The target was an SRPBCC family protein from Hyphomonadaceae: MTQQAPLLLTRLTGTVARPIESVFDFVSDHENYQRWYPGVESVTALDDSPPGAIGKAYVEIIRMPGGRLQEIRIETVRSERPVLFVTEGDYAPLLPQMSFELAAAGPDETQITWTFRSRLASPIRRLMARLLFRPILKRQAVVAMANLTRCLEQAAG

The starting design was a 65-residue minibinder: GPPIDELFAIFAQLDDDDDDDDDEDSPRDRRIMREALRVLEENDIELDDETRRRARELGFELPWD

Here is the predicted structure of the unmutated complex.
């Protein structure tokens, strides 16, 4: 039985002047997402599991094109400190999967690869995601990565 | 405006709960996709080669052909 790989939407790589464990602890605490991703109004934990725990769930409120607020349930599905953090969302038109892959570039320097994919299985729905969500996410990703870098480096203070 | 707002409104139809079907391809999904392609044509938005190829493989007519 052939499994279909998740559809790649965006991938950005950047470097931040912070140790890898600090970067991991910031991004794997998913409530921090509201501090740096444009359009996210809030991210609130739904349980008392520690940040980074597999299965930890959140509700995200995000402003969509046209101004509508969308509620999305997010769950941590992979967490391998300090190098990998993956979440998945239940937003049916997209079924997003977000990942952070981290590599130390020095004792106080971390390379971040930040990727969005879609878990959609339907070929027609995957095509729709390519037409709609890929352009939106590409526009947002540059701004979001700059904000994330700023947040991480300011916390060094 | 721009076509992304219009496309988003079209694709928001995918959240319609009248149909208990999964995310399988359906006549409804095909109809929504044709509507989206029409919006792209009306706004003179060209698709890249990979996207055009995938649409043709799925049986959609492309106005740019």

The site centred on a largely hydrophobic helical stretch of the target, from Pro123 to Ile136, with Arg125 and Arg130 supplying positive charge. The binder's first helix lay against this stretch and reached the target's Met64, Pro65 and Pro93. Beyond an aspartate-rich loop, its second and third helices covered target Ile124, Leu127, Met128 and Leu131. All structures and effects described here were computed by comparing predicted complexes, and none was measured.

## Variant 1

On this prediction, Phe11→Tyr + Leu47→Ile + Arg54→Met + Ala55→Pro would make binding much weaker than for the starting design. Tyr11 kept phenylalanine's contacts and added a hydrogen bond to the backbone of target Pro93, while Met54 removed a positive charge beside target Arg130. Those apparent gains do not explain the result. Pro55 may have distorted the third helix, since proline lacks a backbone NH, and binder Phe60 did lose target Leu127.

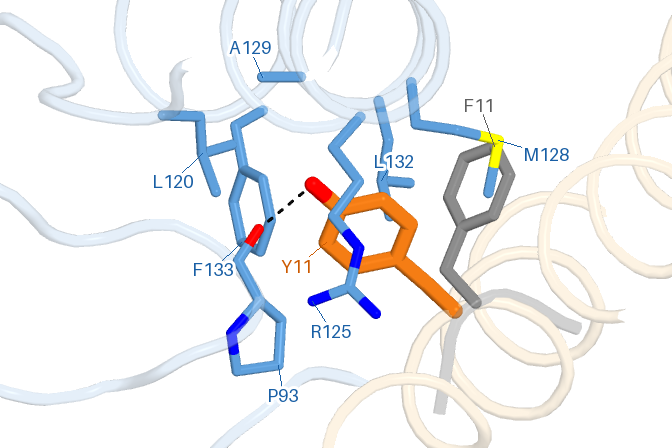
Phe11→Tyr near target Pro93, Met128 and Leu132, with the old side chain gray, the new one orange and target residues blue. Throughout, dashed lines are the polar contacts of just the one model drawn; the description keeps to bonds found in a majority of the models.

## Variant 2

With Phe8→Leu + Leu14→Val + Leu58→Pro, predicted binding came out far weaker than for the starting design. The variant could not be placed reliably, so its contacts are unknown. Phe8 had bridged target Met64, Pro65, Leu132 and Phe133, and both leucines had touched the target's helical stretch. Smaller side chains and a proline within a helix could each have hurt.

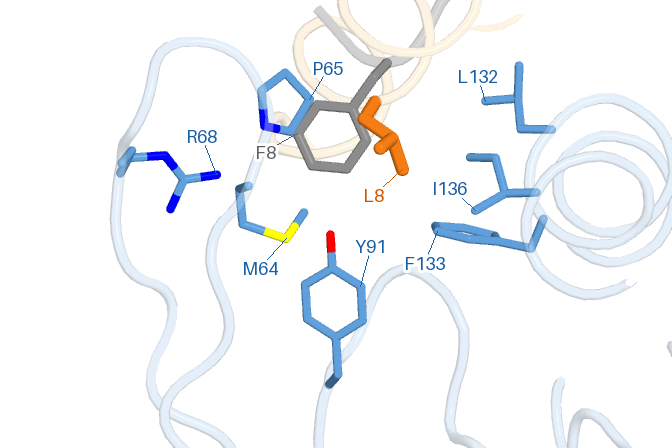
Phe8→Leu among target Met64, Pro65, Leu132 and Phe133.

## Variant 3

With Ala36→Phe, the model suggested that the binder might well bind more avidly. Alanine, in the second helix, had made no lasting contact, whereas the ring lay against target Met128, Leu131 and Leu132. Binder Phe11 also gained target Pro93, Ala129 and Phe133. Covering this hydrophobic patch probably outweighed the contacts lost elsewhere, and the variant became the best design so far.

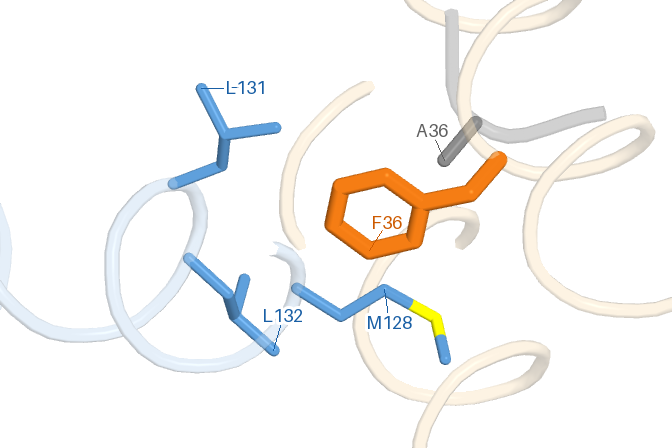
Ala36→Phe beside target Met128, Leu131 and Leu132.

## Variant 4

Phe11→Leu + Asp25→Arg + Leu58→Tyr was predicted to weaken binding. Leu11 no longer reached target Ala129, and both Arg25 in the loop and Tyr58 in the third helix lost target Ile124. Thinner hydrophobic coverage is a plausible cause, though the changes cannot be separated.

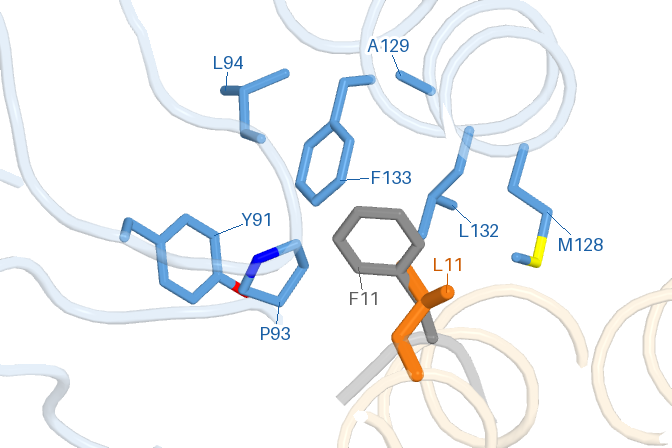
Phe11→Leu near target Pro93, Ala129 and Phe133.

## Variant 5

With Asp5→Asn + Phe36→Leu + Glu50→Lys, computed binding came out weaker than for the best design so far. Asn5 preserved a hydrogen bond to the backbone of target Gly66. Leu36, however, held only target Met128, and Lys50 replaced a salt bridge to target Arg130 with like charges side by side. Either loss could have mattered.

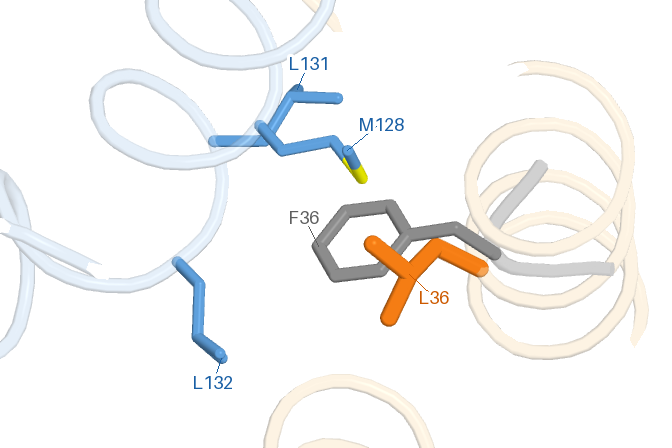
Phe36→Leu beside target Met128, Leu131 and Leu132.

## Variant 6

With Asp5→Asn + Ile32→Met + Thr51→Phe, the modelled binder might well bind less avidly. This time Asn5 lost the bond to target Gly66, and Met32 only grazed target Met128. Phe51 retained target Leu127 and Leu131 but had no hydroxyl to hydrogen-bond with target Arg130, so its bulk apparently bought little.

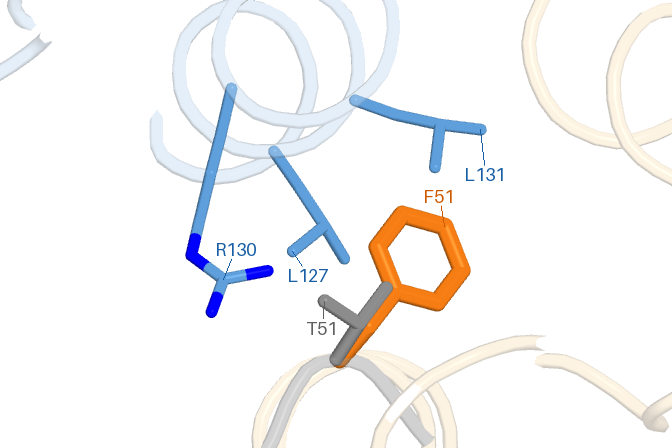
Thr51→Phe near target Leu127, Arg130 and Leu131.

## Variant 7

On this prediction, Phe36→Asn would make binding much weaker. The small polar amide just brushed target Met128 and left target Leu131 and Leu132 behind. Taken with the alanine and leucine results, this single change suggested that the patch favored a large hydrophobic side chain.

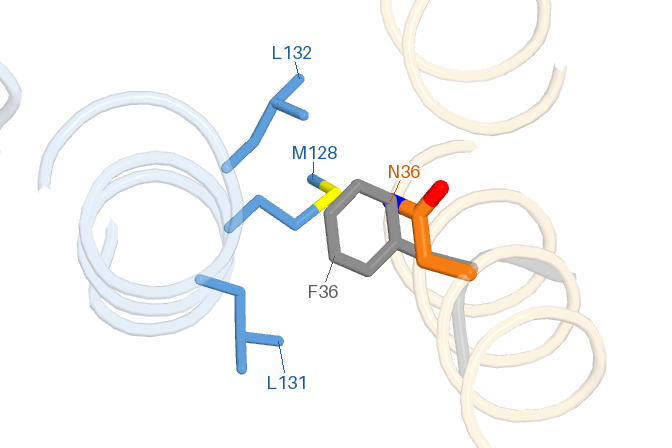
Phe36→Asn facing target Met128, Leu131 and Leu132.

## Variant 8

With Leu7→Trp + Phe11→Ile + Glu50→Asp + Thr51→Ile, predicted binding fell below that of the best design so far. Trp7 gained a firmer contact with target Leu132, and Asp50 kept the salt bridge to target Arg130. But Ile11 lost target Met128 and Ala129, and Ile51 gave up the hydrogen bond to Arg130. Those losses probably outweighed the gain.

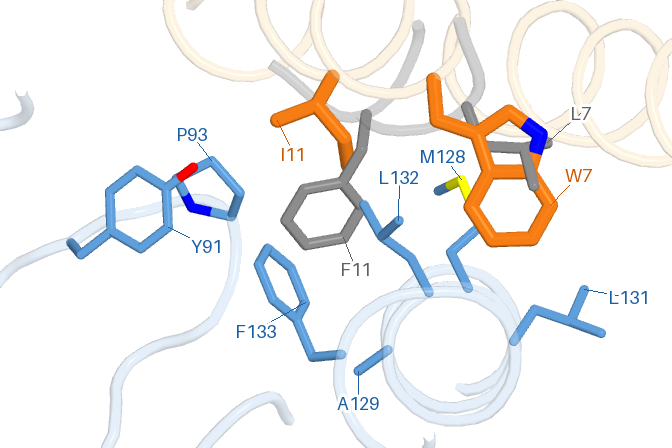
Phe11→Ile and Leu7→Trp near target Pro93, Met128, Leu132 and Phe133.

## Variant 9

With Asp5→Val + Ala12→Gln + Asp19→Gly, the binder was expected to bind more avidly. Val5 traded the hydrogen bond to target Gly66 for simple packing. Further along the first helix, Gln12 reached target Tyr91, which alanine had not, resting against it and forming a hydrogen bond. Position 19 stayed out of contact. Gln12 is an appealing explanation, but it was never tested alone, and all three changes were carried forward.

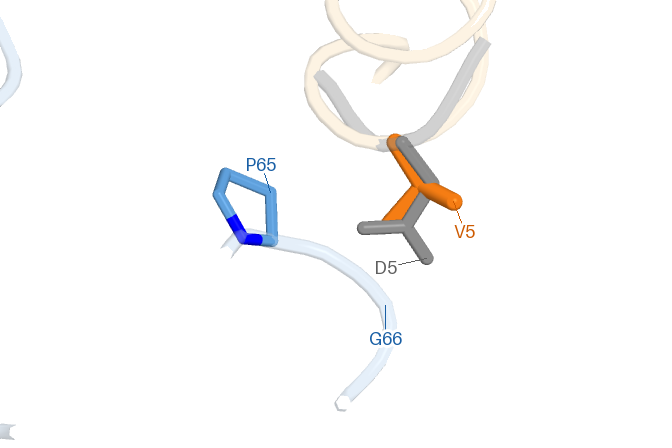
Asp5→Val beside target Pro65 and Gly66.

## Variant 10

On this prediction, Asp23→Glu would make binding essentially no different. Neither side chain at this loop position held on to the target, and the charge was unchanged. The change was not kept.

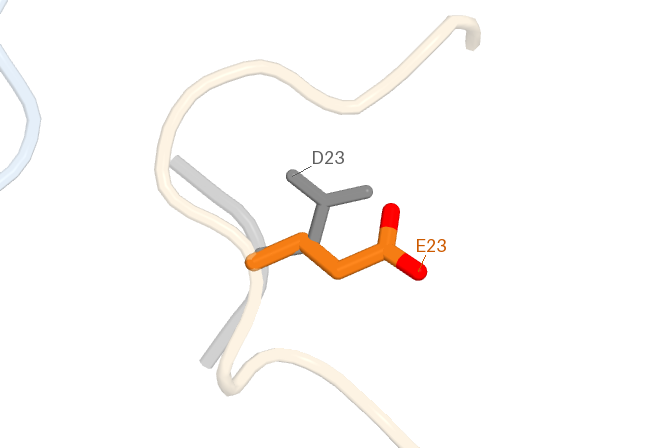
Asp23→Glu, with no target residue near enough to be drawn.

## Variant 11

With Ala9→Glu + Asp23→Glu + Asp25→Pro, computed binding came out about equal to the best design so far. Glu9 made no stable contact, Glu23 skimmed target Met1, Thr2 and Pro123, and Pro25 settled against target Ile124. These peripheral contacts seemed to add little, and none of the changes was retained.

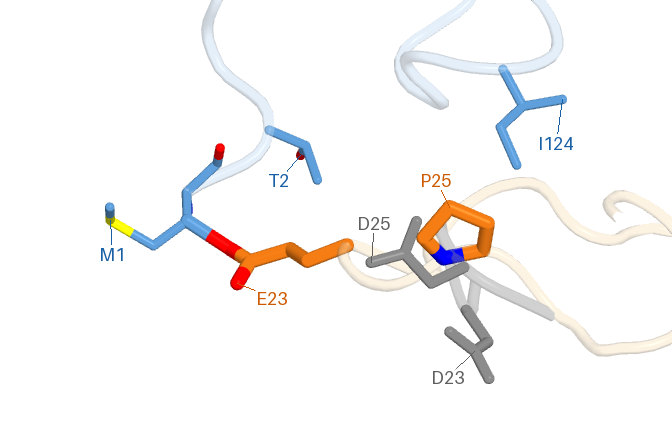
Asp23→Glu and Asp25→Pro near target Met1, Thr2 and Ile124, with the old binder overlaid on the new pose.

## Variant 12

With Phe11→Trp + Asp25→Gly + Leu58→Asn, the modelled binder might well bind less avidly. Despite its size, Trp11 lost target Ala129. Gly25 lost a faint contact with target Ile124, and polar Asn58 largely withdrew from target Pro123 and Ile124. Phenylalanine and leucine may simply have fitted these surfaces better.

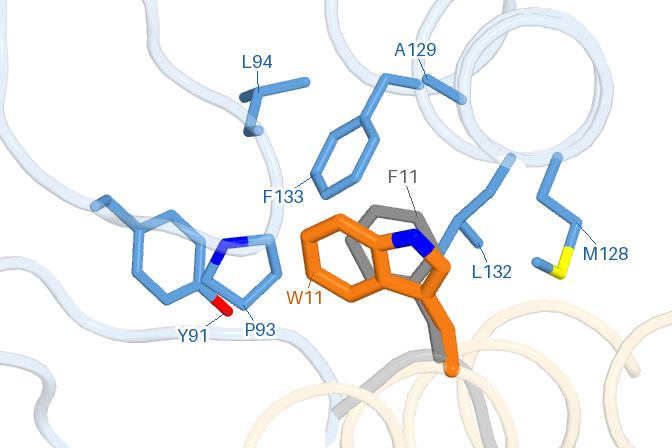
Phe11→Trp among target Pro93, Met128, Ala129 and Phe133.

## Variant 13

Asp29→Phe was predicted to make binding much weaker. Aspartate, in the second helix, had formed a salt bridge with target Arg125. The ring lay against Arg125 and added target Ile124, but could not pair with the charge. Extra hydrophobic contact was apparently a poor substitute here.

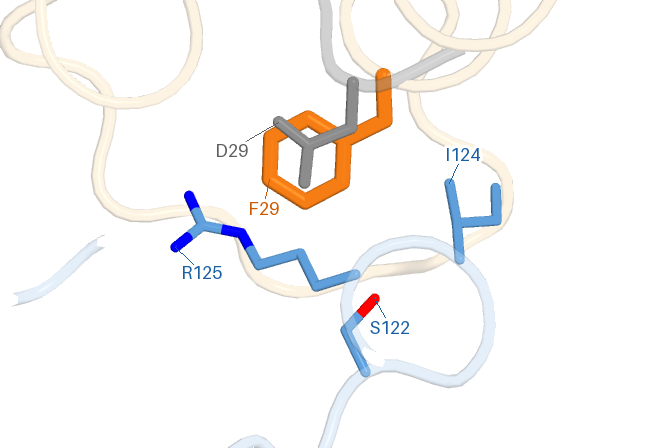
Asp29→Phe beside target Ile124 and Arg125.

## Variant 14

With Asp15→Gly, predicted binding roughly matched the best design so far. Aspartate had rested on target Pro93, whereas glycine only brushed target Ala92 and Pro93, and binder Phe11 picked up target Leu94. Unlike Asp29, this aspartate had no salt bridge to lose, which may explain the tolerance. The change was not kept.

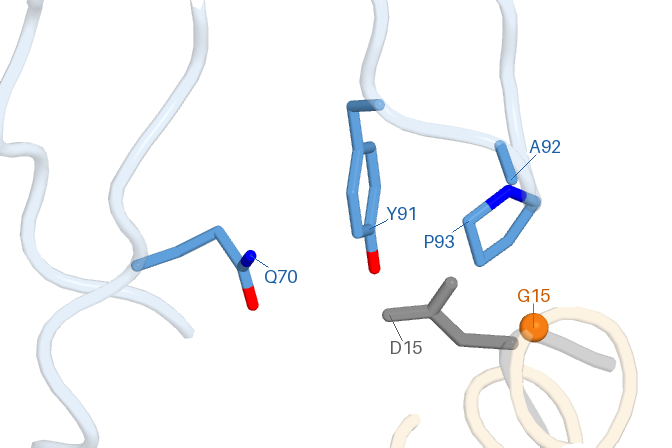
Asp15→Gly near target Ala92 and Pro93.

## Variant 15

With Asp20→Ala + Asp22→Ser + Arg54→Thr + Ala55→Leu, the model suggested that the binder might well bind more avidly. The loop now engaged the target: Ser22 formed a backbone-to-backbone hydrogen bond with target Ser122, and binder Asp21 lay against target Leu95 and Leu120. In the third helix, Thr54 kept target Leu127, and Leu55 packed against it where alanine had hardly reached. Either region could have supplied the gain, and all four changes were carried forward.

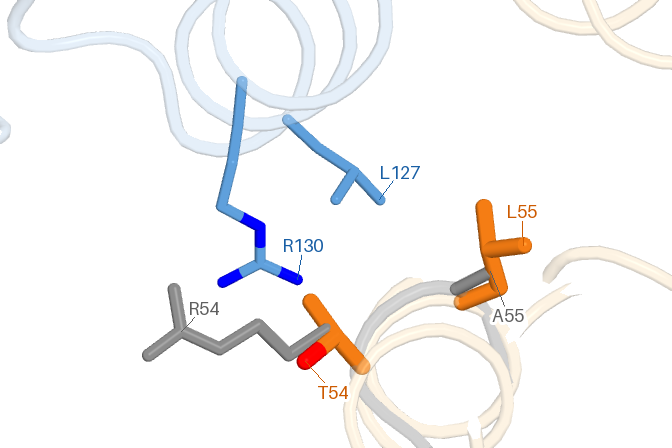
Arg54→Thr and Ala55→Leu near target Leu127 and Arg130.

## Variant 16

On this prediction, Ile4→Thr + Asp23→Glu + Arg30→Tyr would leave binding about the same. Thr4 kept target Pro65 and Ile136, and Tyr30 kept target Ile124. Binder Asp21 lost contacts, while Ala20, Glu23 and Asp25 gained others, perhaps balancing out. The best design so far stood.

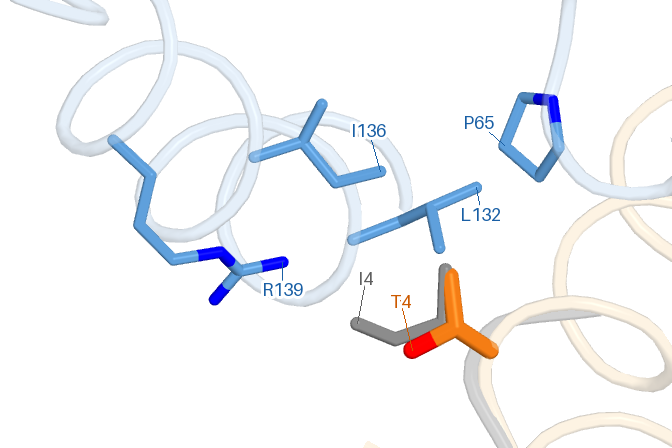
Ile4→Thr near target Pro65 and Ile136.

## Variant 17

With Asp29→Ser + Leu55→Ile + Leu58→His, computed binding came out weaker than for the best design so far. Ile55 still touched target Leu127, but Ser29 lost the salt bridge to target Arg125, His58 lost target Ile124, and binder Asp21 let go of target Leu120 and Ala121. The result fitted the earlier losses at positions 29 and 58, without isolating either.

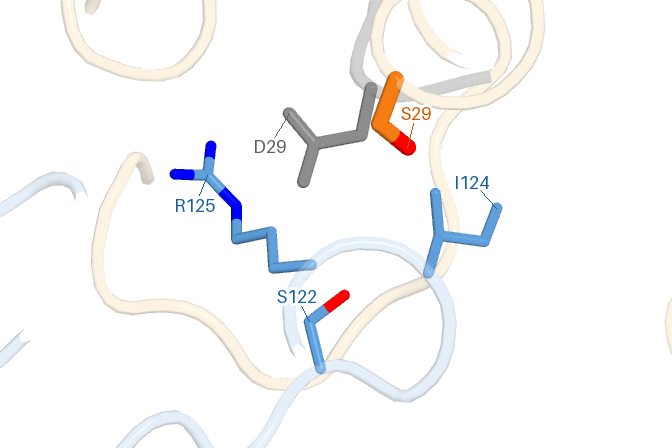
Asp29→Ser near target Ser122, Ile124 and Arg125.

## What the predictions favor

The best design overall was variant 15, which included the changes from variants 3 and 9. It had a confidently modelled interface and was predicted to bind far better than the start.

Its sequence was: GPPIVELFAIFQQLDDDDGADSDEDSPRDRRIMREFLRVLEENDIELDDETRRTLRELGFELPWD

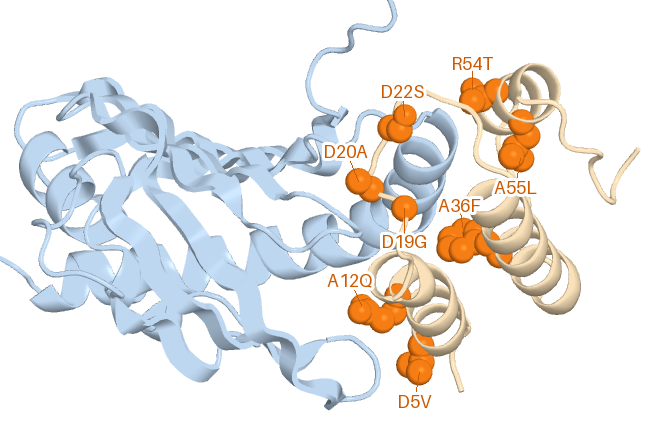
The final complex, with the target pale blue, the binder pale orange and side chains differing from the start as orange spheres.

The predictions favor hydrophobic coverage of the target's helical stretch, together with acidic partners for its arginines. Single changes gave the clearest evidence: binder position 36 wants a large hydrophobic group, here phenylalanine, over target Met128, Leu131 and Leu132, and position 29 wants an acid facing target Arg125.

Combined changes gave weaker support for keeping binder Phe8 and Phe11 against target Leu132 and Phe133, Leu58 against target Pro123 and Ile124, and an acid at 50 with threonine at 51 for target Arg130. Gln12 against target Tyr91, Leu55 against target Leu127 and a less acidic loop reaching target Ser122 all accompanied predicted gains. Binder positions 15 and 23 tolerated the changes tried.

The predictions argue against small or polar residues at binder position 36, against trading the salt bridge at 29 for bulk and, less certainly, against proline within the third helix or a positive charge at 50 facing target Arg130.